User: How does this antibody Fv sit on its target, a GrlR family regulatory protein from Achromobacter?

Target: MLNGLWHLVFQVPGDHGGGAVVIDGGKALGGDAACTYIGKITEQDGEVSGELAIRYVNRAFPPLIPQLPNYTVVVIGRLDGKSLKLVGTLPGVPGAPEISITGTKHTDL

Starting design: VH: EVQLVESGGGLVQPGGSLRLSCAASGFTVSYSTMSWVRQAPGKGLEWVASILLWLRIIDYADSVKGRFTISADTSKNTAYLQMNSLRAEDTAVYYCARTKFFNAAMDLWGQGTLVTVSS VL: DIQMTQSPSSLSASVGDRVTITCRASQDIDYELAWYQQKPGKAPKLLIYSARILQSGVPSRFSGSGSGTDFTLTISSLQPEDFATYYCQQYYSNPKTFGQGTKVEIK

Predicted starting complex, target first:
């Protein structure tokens, strides 16, 4: 079940970041110390897709991606129980890496 | 397990050239900002150049513009500093450093390689 | 260019002392400041980034504060292994610039 509070880990080779998101009825709201995440994440038959707008809002902390404070991430992947495994891509940013995203459900809604 | 190893330093006459290499392991140079920072004997740290391949951002200190070229080879996971028209004031230990994809800090430094420019 | 001015240039302190090093930027750099420790013959080591965030593996006796133009590195209880030179560095804009360094000597 996709609805819930999710802890997220973002990974590229040799590096990682983290955040959290609440997903409720396809709406996703979350953030980290510096950025907010707002968008849609939906599921059908275990297949997950969506997109999030990432906005740099708390200037007391570095943005999640230093040279890219504001962007959209498109995600696809799978839900398995309380686990999410997603690949994120950054449309409109040529040469950007795919970002591995793993989620663990902390709380049901 | 992540590391940087510099090589290519040595003694060179004024006006000469050297190419420094910075081999990376445990991460991908194309998604990190790779920088060269130098330290003259008994002096502080001076940023020299940086490259971020995936955004095509390259910058140089004014003191080296037109003489030094930073580059990277993704197939070898290595950054380079081509140093031309060397001057005595370029004598320093040259460190390479990376800034992570997530965060804006130089969290990984190599051991440094000494460049001596002497007539 | 953004000039970074550290104070003091050097200091002597005893084990257990609280040590404070300041760094002033010539213009507002928000929180885009790092602190490094360098021991003789070694590469710099990142202690703090974003003015306040402790790098993983760095002892909790190190802390950073400040924003804008005035920044502080504090060692709450100086240890023998803290003998080193400390540098601040702005990464707000190119050229990236370092302070001139503060040498901490253990009495």

Expert: The heavy chain supplies most of the interface. Numbering each chain sequentially, heavy Phe101 and Phe102 in CDR-H3 lie against target strands and the loop around Ile65, with backbone hydrogen bonds to target Asp15. Heavy Tyr31 and Trp54 cover the target loop around Pro97, while the light chain meets target Arg59, Ala60 and Phe61.

All structures and binding effects here are computed predictions, not measurements. Each trial makes a substitution in the template, the best design so far.

User: Is heavy N103S a help, a hindrance, or neither for binding?

Expert: A predicted help, and it becomes the template. Asparagine at this CDR-H3 position grazes target Pro62, Pro63, Leu64 and Pro66, while serine only brushes target Asp15 and Pro66. Such faint contacts do not explain the gain.

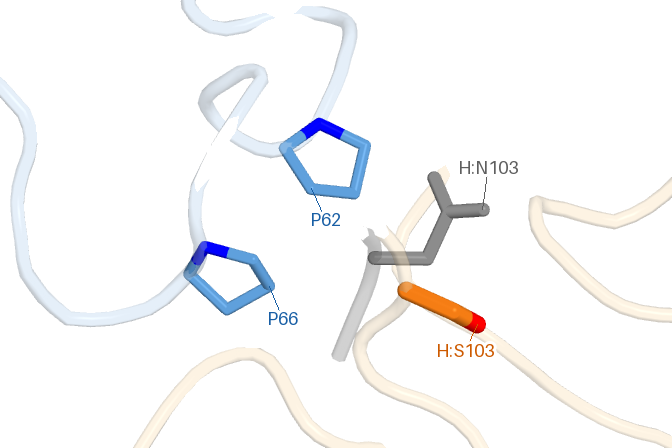
Heavy N103S, with the old side chain gray, the new one orange, and target Pro62 and Pro66 blue. The close-ups each come from a single predicted structure, whose polar contacts are dashed; a bond that most other predictions lack is treated as absent in the text.

User: Does light I53F make binding stronger or weaker?

Expert: Neither; it is predicted to be about equal. In this template the CDR-L2 isoleucine has no consistent target contact. Phenylalanine reaches target Phe61, but pairing the rings brings no evident benefit, so isoleucine stays.

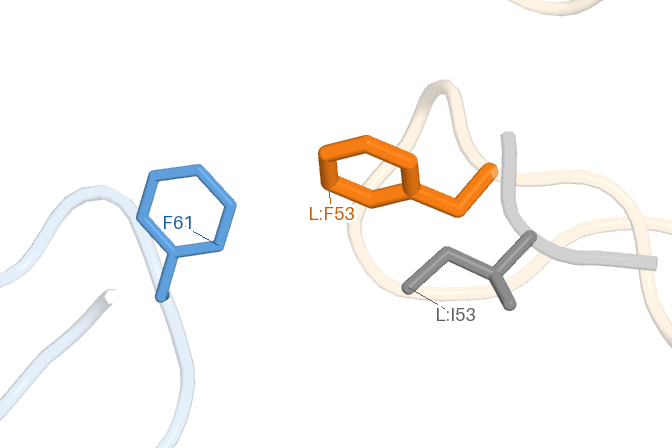
Light I53F beside target Phe61.

User: What happens to binding with light D30W?

Expert: It is expected to stay put, and the template is unchanged. The CDR-L1 aspartate rests against target Arg59 and Ala60, whereas tryptophan touches only the alanine. A negative charge here therefore seems dispensable.

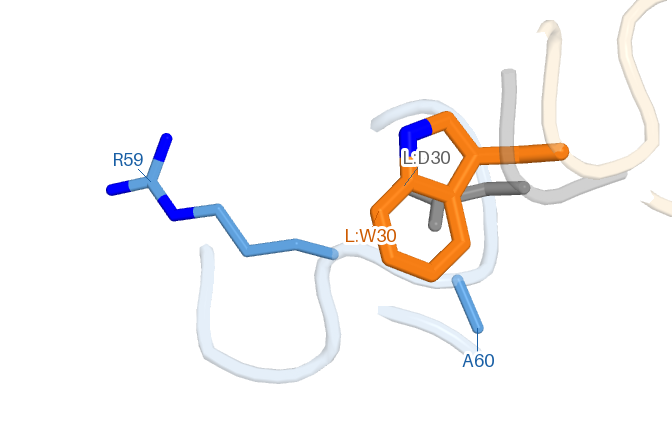
Light D30W beside target Arg59 and Ala60.

User: Does heavy F101N leave binding intact?

Expert: No, it severely impairs predicted binding. Phenylalanine nestles among target Val12, Ile65, Pro97 and Ile99, while the variant cannot be placed reliably. A small polar amide is probably a poor match for that hydrophobic patch.

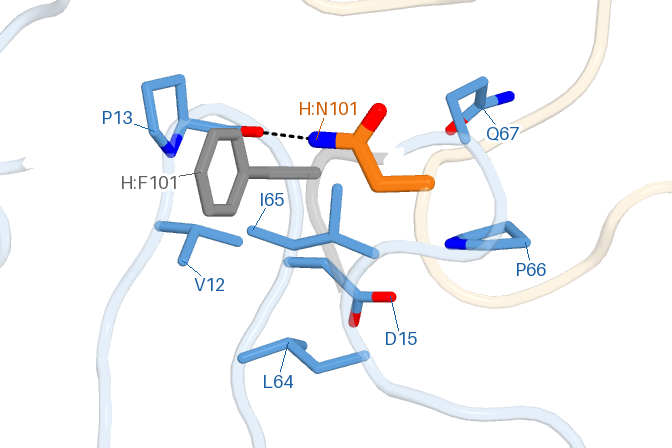
Heavy F101N with target residues including Val12, Asp15 and Ile65.

User: Up, down, or flat: how does heavy F102V affect binding?

Expert: Far down, by prediction. The ring spans target Phe10, Val12, Asp15 through Gly17, Leu64 and Ile65. With valine, no dependable binding arrangement emerges. Although hydrophobic, it is presumably too short to bridge these strands and the adjoining loop.

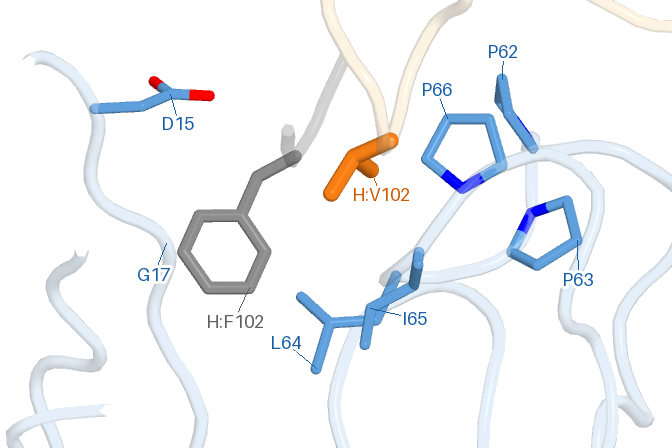
Heavy F102V laid onto the earlier design's pose, near target Asp15, Gly17 and Pro62 through Pro66.

User: What is your verdict on heavy F101Y: help, hindrance, or neither?

Expert: A major predicted hindrance. Tyrosine adds only a hydroxyl, yet the complex becomes uncertain. The patch around target Val12 and Ile99 that accepts phenylalanine may lack room or a hydrogen-bond partner for that group.

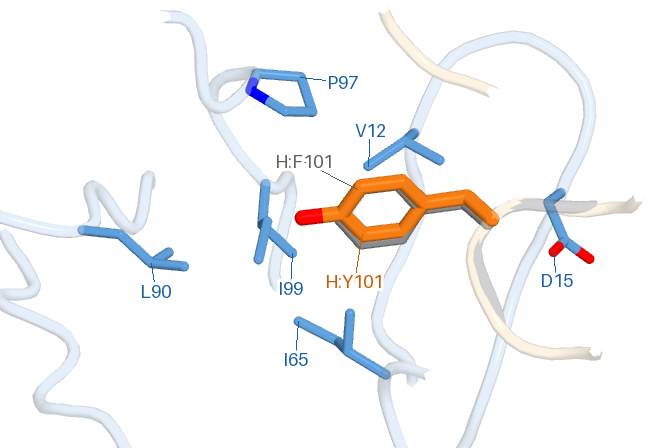
Heavy F101Y with target Val12, Asp15, Ile65, Leu90, Pro97 and Ile99.

User: Pick the word for binding with heavy Y31P: stronger or weaker?

Expert: Weaker, as modelled. The CDR-H1 tyrosine leans on target Pro97, and the proline variant has no trustworthy placement. Proline removes the aromatic surface and restricts the backbone, and either could matter.

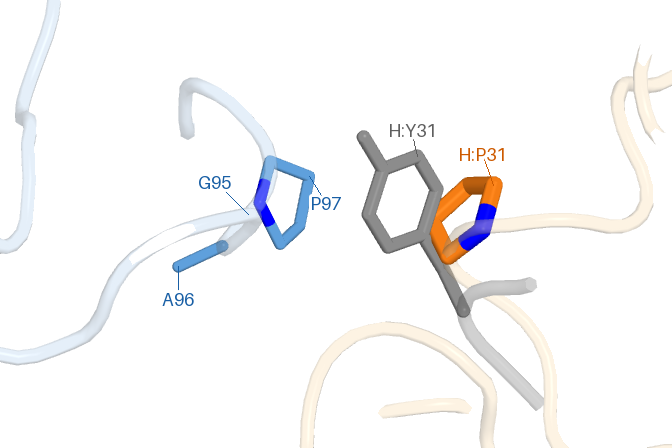
Heavy Y31P near target Gly95, Ala96 and Pro97.

User: What becomes of binding with heavy I57S?

Expert: It is predicted to hold steady. The CDR-H2 isoleucine touches target Gln67, and serine makes no lasting contact, suggesting that this interaction contributes little. The template keeps isoleucine.

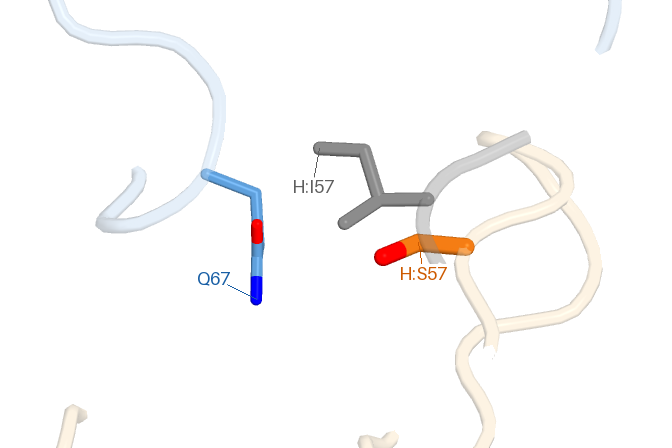
Heavy I57S near target Gln67.

User: Is binding preserved with heavy Y31D?

Expert: No, computed binding suffers greatly. Tyrosine covers target Pro97, but with aspartate the antibody's position is unresolved. A short, charged side chain probably fits poorly against this nonpolar stretch of loop.

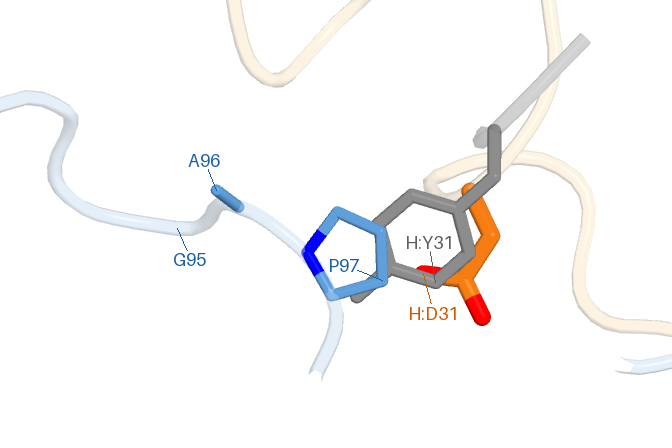
Heavy Y31D near target Gly95, Ala96 and Pro97.

User: Does heavy F101L send binding up, down, or leave it flat?

Expert: Down, in the prediction. Leucine keeps target Val12 and the backbone hydrogen bond to Asp15, but loses target Ile65, Pro97 and Ile99. Elsewhere, heavy Trp54 meets target Leu90, light Glu32 forms a salt bridge with target Arg59, and light Arg52 hydrogen-bonds to the backbone of target Ala60. These apparently cannot replace the ring's broad coverage, and phenylalanine stays.

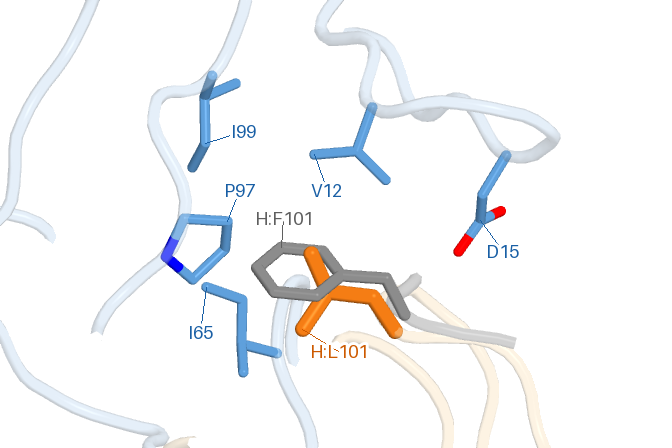
Heavy F101L with target Val12, Asp15, Ile65, Pro97 and Ile99.

User: Would you call heavy A104V a help, a hindrance, or neither?

Expert: A large predicted help, and it joins heavy N103S in the template. The CDR-H3 alanine touches target Pro66, while valine also reaches Pro62, its branched side chain plausibly filling space between the two rings. Meanwhile, heavy Tyr31 gains target Pro13, light Arg52 hydrogen-bonds to the backbone of target Ala60, and heavy Ile57 leaves target Gln67.

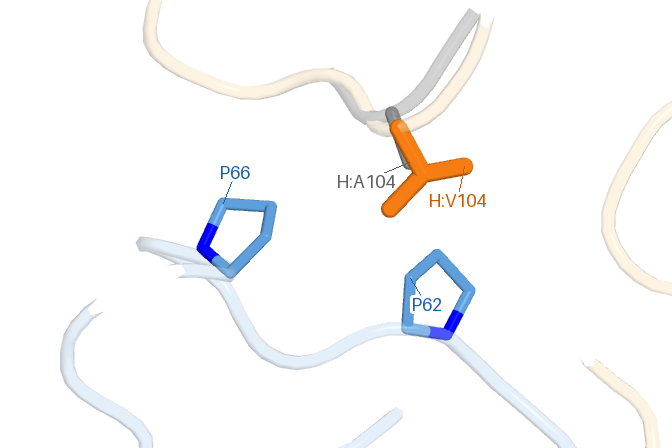
Heavy A104V beside target Pro62 and Pro66.

User: Is binding stronger or weaker with heavy F102Y?

Expert: Much weaker, as computed. The ring leaves target Phe10, Val12, Asp15, His16 and Ile65, lying instead against Gly17, Pro63 and Leu64, with a hydrogen bond between its backbone and that leucine's. Heavy Thr33 and Ile57 pick up target Gln67, and heavy Leu55 meets target Leu68. The hydroxyl seems not to fit the original site, shifting the interface.

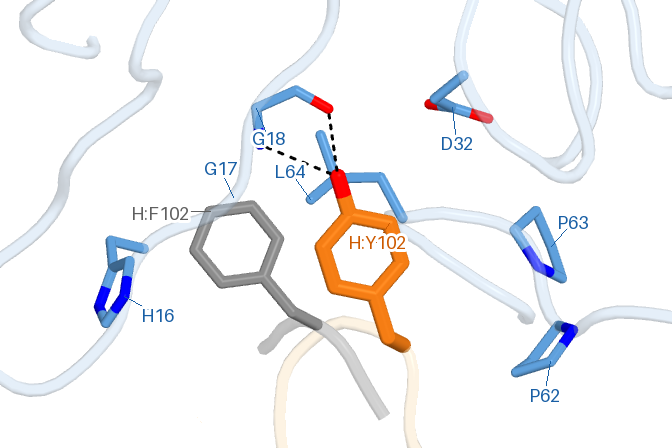
Heavy F102Y with the old binder laid onto the new pose, near target His16, Gly17, Pro63 and Leu64.

User: What happens to binding in the heavy K100G variant?

Expert: It is expected to go up, so glycine enters the template. The CDR-H3 lysine forms a salt bridge with target Asp15, which glycine hardly reaches. However, heavy Gly26 gains a backbone hydrogen bond with target Gly14, and heavy Tyr31 bonds to the backbone of target Gly95 and touches Ala96. Heavy Tyr31 lets go of target Pro13, and heavy Trp54 of target Ile65. Removing the long side chain may let the loops settle more favorably.

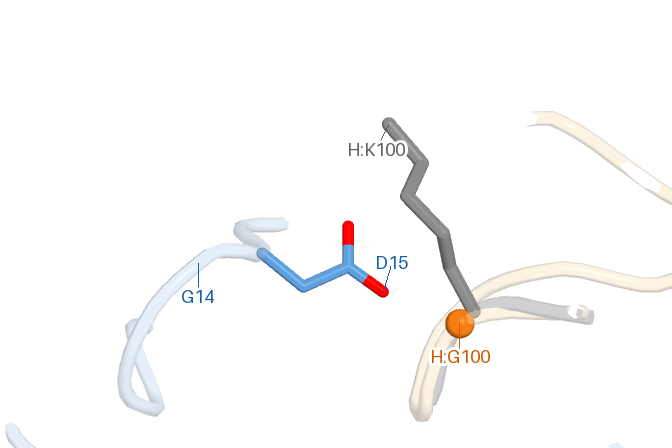
Heavy K100G near target Gly14 and Asp15.

User: Does light K96Y leave binding intact?

Expert: Yes, predicted binding is essentially untouched. Neither side chain at this CDR-L3 position engages the target consistently, which probably explains the indifference. Lysine stays.

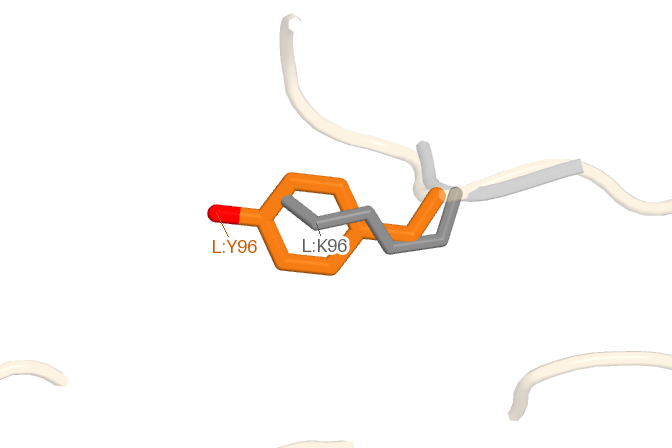
Light K96Y, with no target residue close enough to draw.

User: Up, down, or flat for heavy Y31F?

Expert: Flat, as modelled, so tyrosine remains. Phenylalanine loses the hydrogen bond to target Gly95 but still lies against Ala96 and Pro97. This suggests the ring matters more than its hydroxyl.

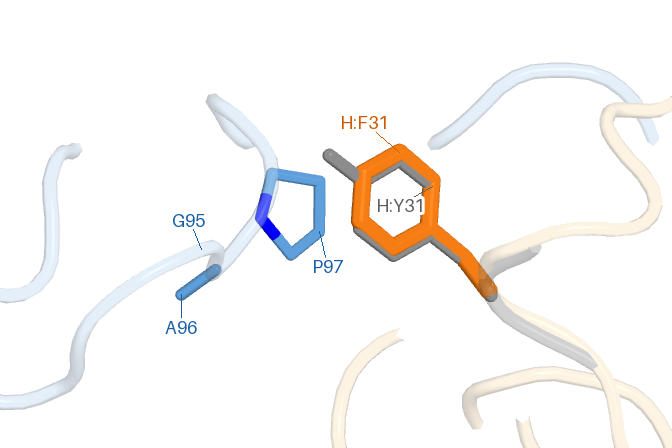
Heavy Y31F near target Gly95, Ala96 and Pro97.

User: Does heavy S103K help, hinder, or do neither?

Expert: Neither, really, in the prediction, and serine stays. Where serine skims target Asp15 and Pro66, lysine makes a salt bridge to Asp15 and a hydrogen bond to the backbone of target His16. The cost of ordering lysine and stripping away its water may cancel those gains.

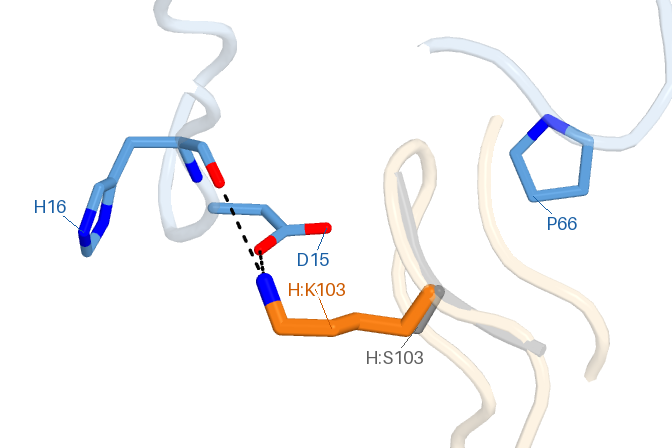
Heavy S103K near target Asp15, His16 and Pro66.

User: Which word fits binding with heavy Y31R: stronger or weaker?

Expert: Weaker, by a wide predicted margin. Arginine retains target Pro97 but loses Ala96 and the hydrogen bond to Gly95, while heavy Trp54 gains target Pro97. Since phenylalanine manages without that bond, trading a ring for a flexible, charged side chain is the likelier problem.

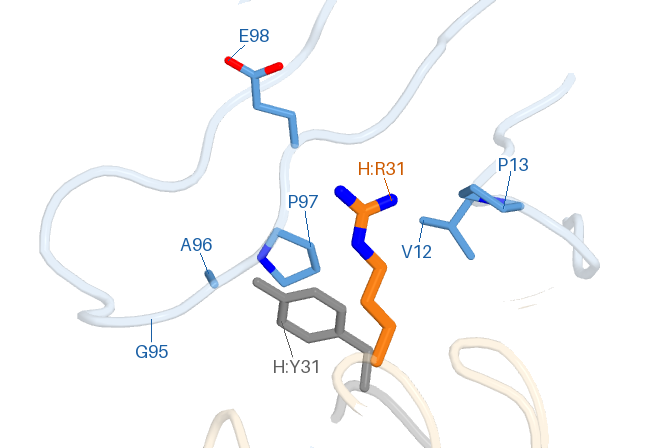
Heavy Y31R near target Val12, Pro13 and Gly95 through Glu98.

User: Which design comes out best, and what does this target want from a binder?

Expert: Heavy K100G+N103S+A104V, which is predicted to bind far better than the start.

Final design: VH: EVQLVESGGGLVQPGGSLRLSCAASGFTVSYSTMSWVRQAPGKGLEWVASILLWLRIIDYADSVKGRFTISADTSKNTAYLQMNSLRAEDTAVYYCARTGFFSVAMDLWGQGTLVTVSS VL: DIQMTQSPSSLSASVGDRVTITCRASQDIDYELAWYQQKPGKAPKLLIYSARILQSGVPSRFSGSGSGTDFTLTISSLQPEDFATYYCQQYYSNPKTFGQGTKVEIK

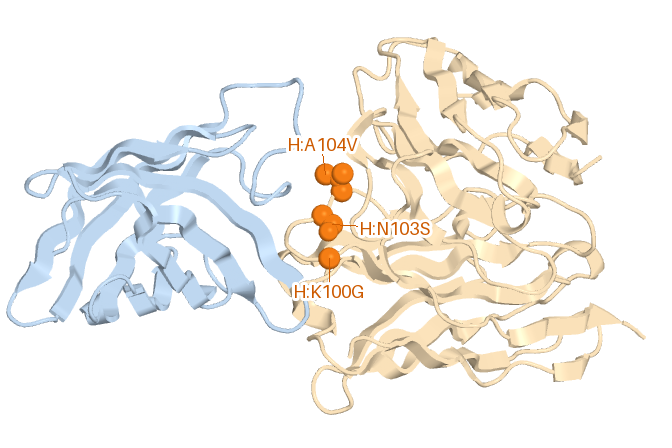
The whole final complex, with the target pale blue, the binder pale orange and the changed side chains as orange spheres.

The predictions favor a hydrophobic CDR-H3 anchored by phenylalanines at heavy 101 and 102, covering the patch around target Val12 and Ile65 and making backbone hydrogen bonds to target Asp15. They also favor valine at heavy 104 against target Pro62 and Pro66, and tyrosine or phenylalanine at heavy 31 against target Ala96 and Pro97. Glycine is preferred to lysine at heavy 100, and serine to asparagine at heavy 103, where lysine does about as well as serine.

They argue against smaller side chains or tyrosine at either anchor, and against proline or a charged residue at heavy 31. The substitutions tried at heavy 57 and on the light chain matter little. Overall, close nonpolar fit appears to count for more than salt bridges to target Asp15.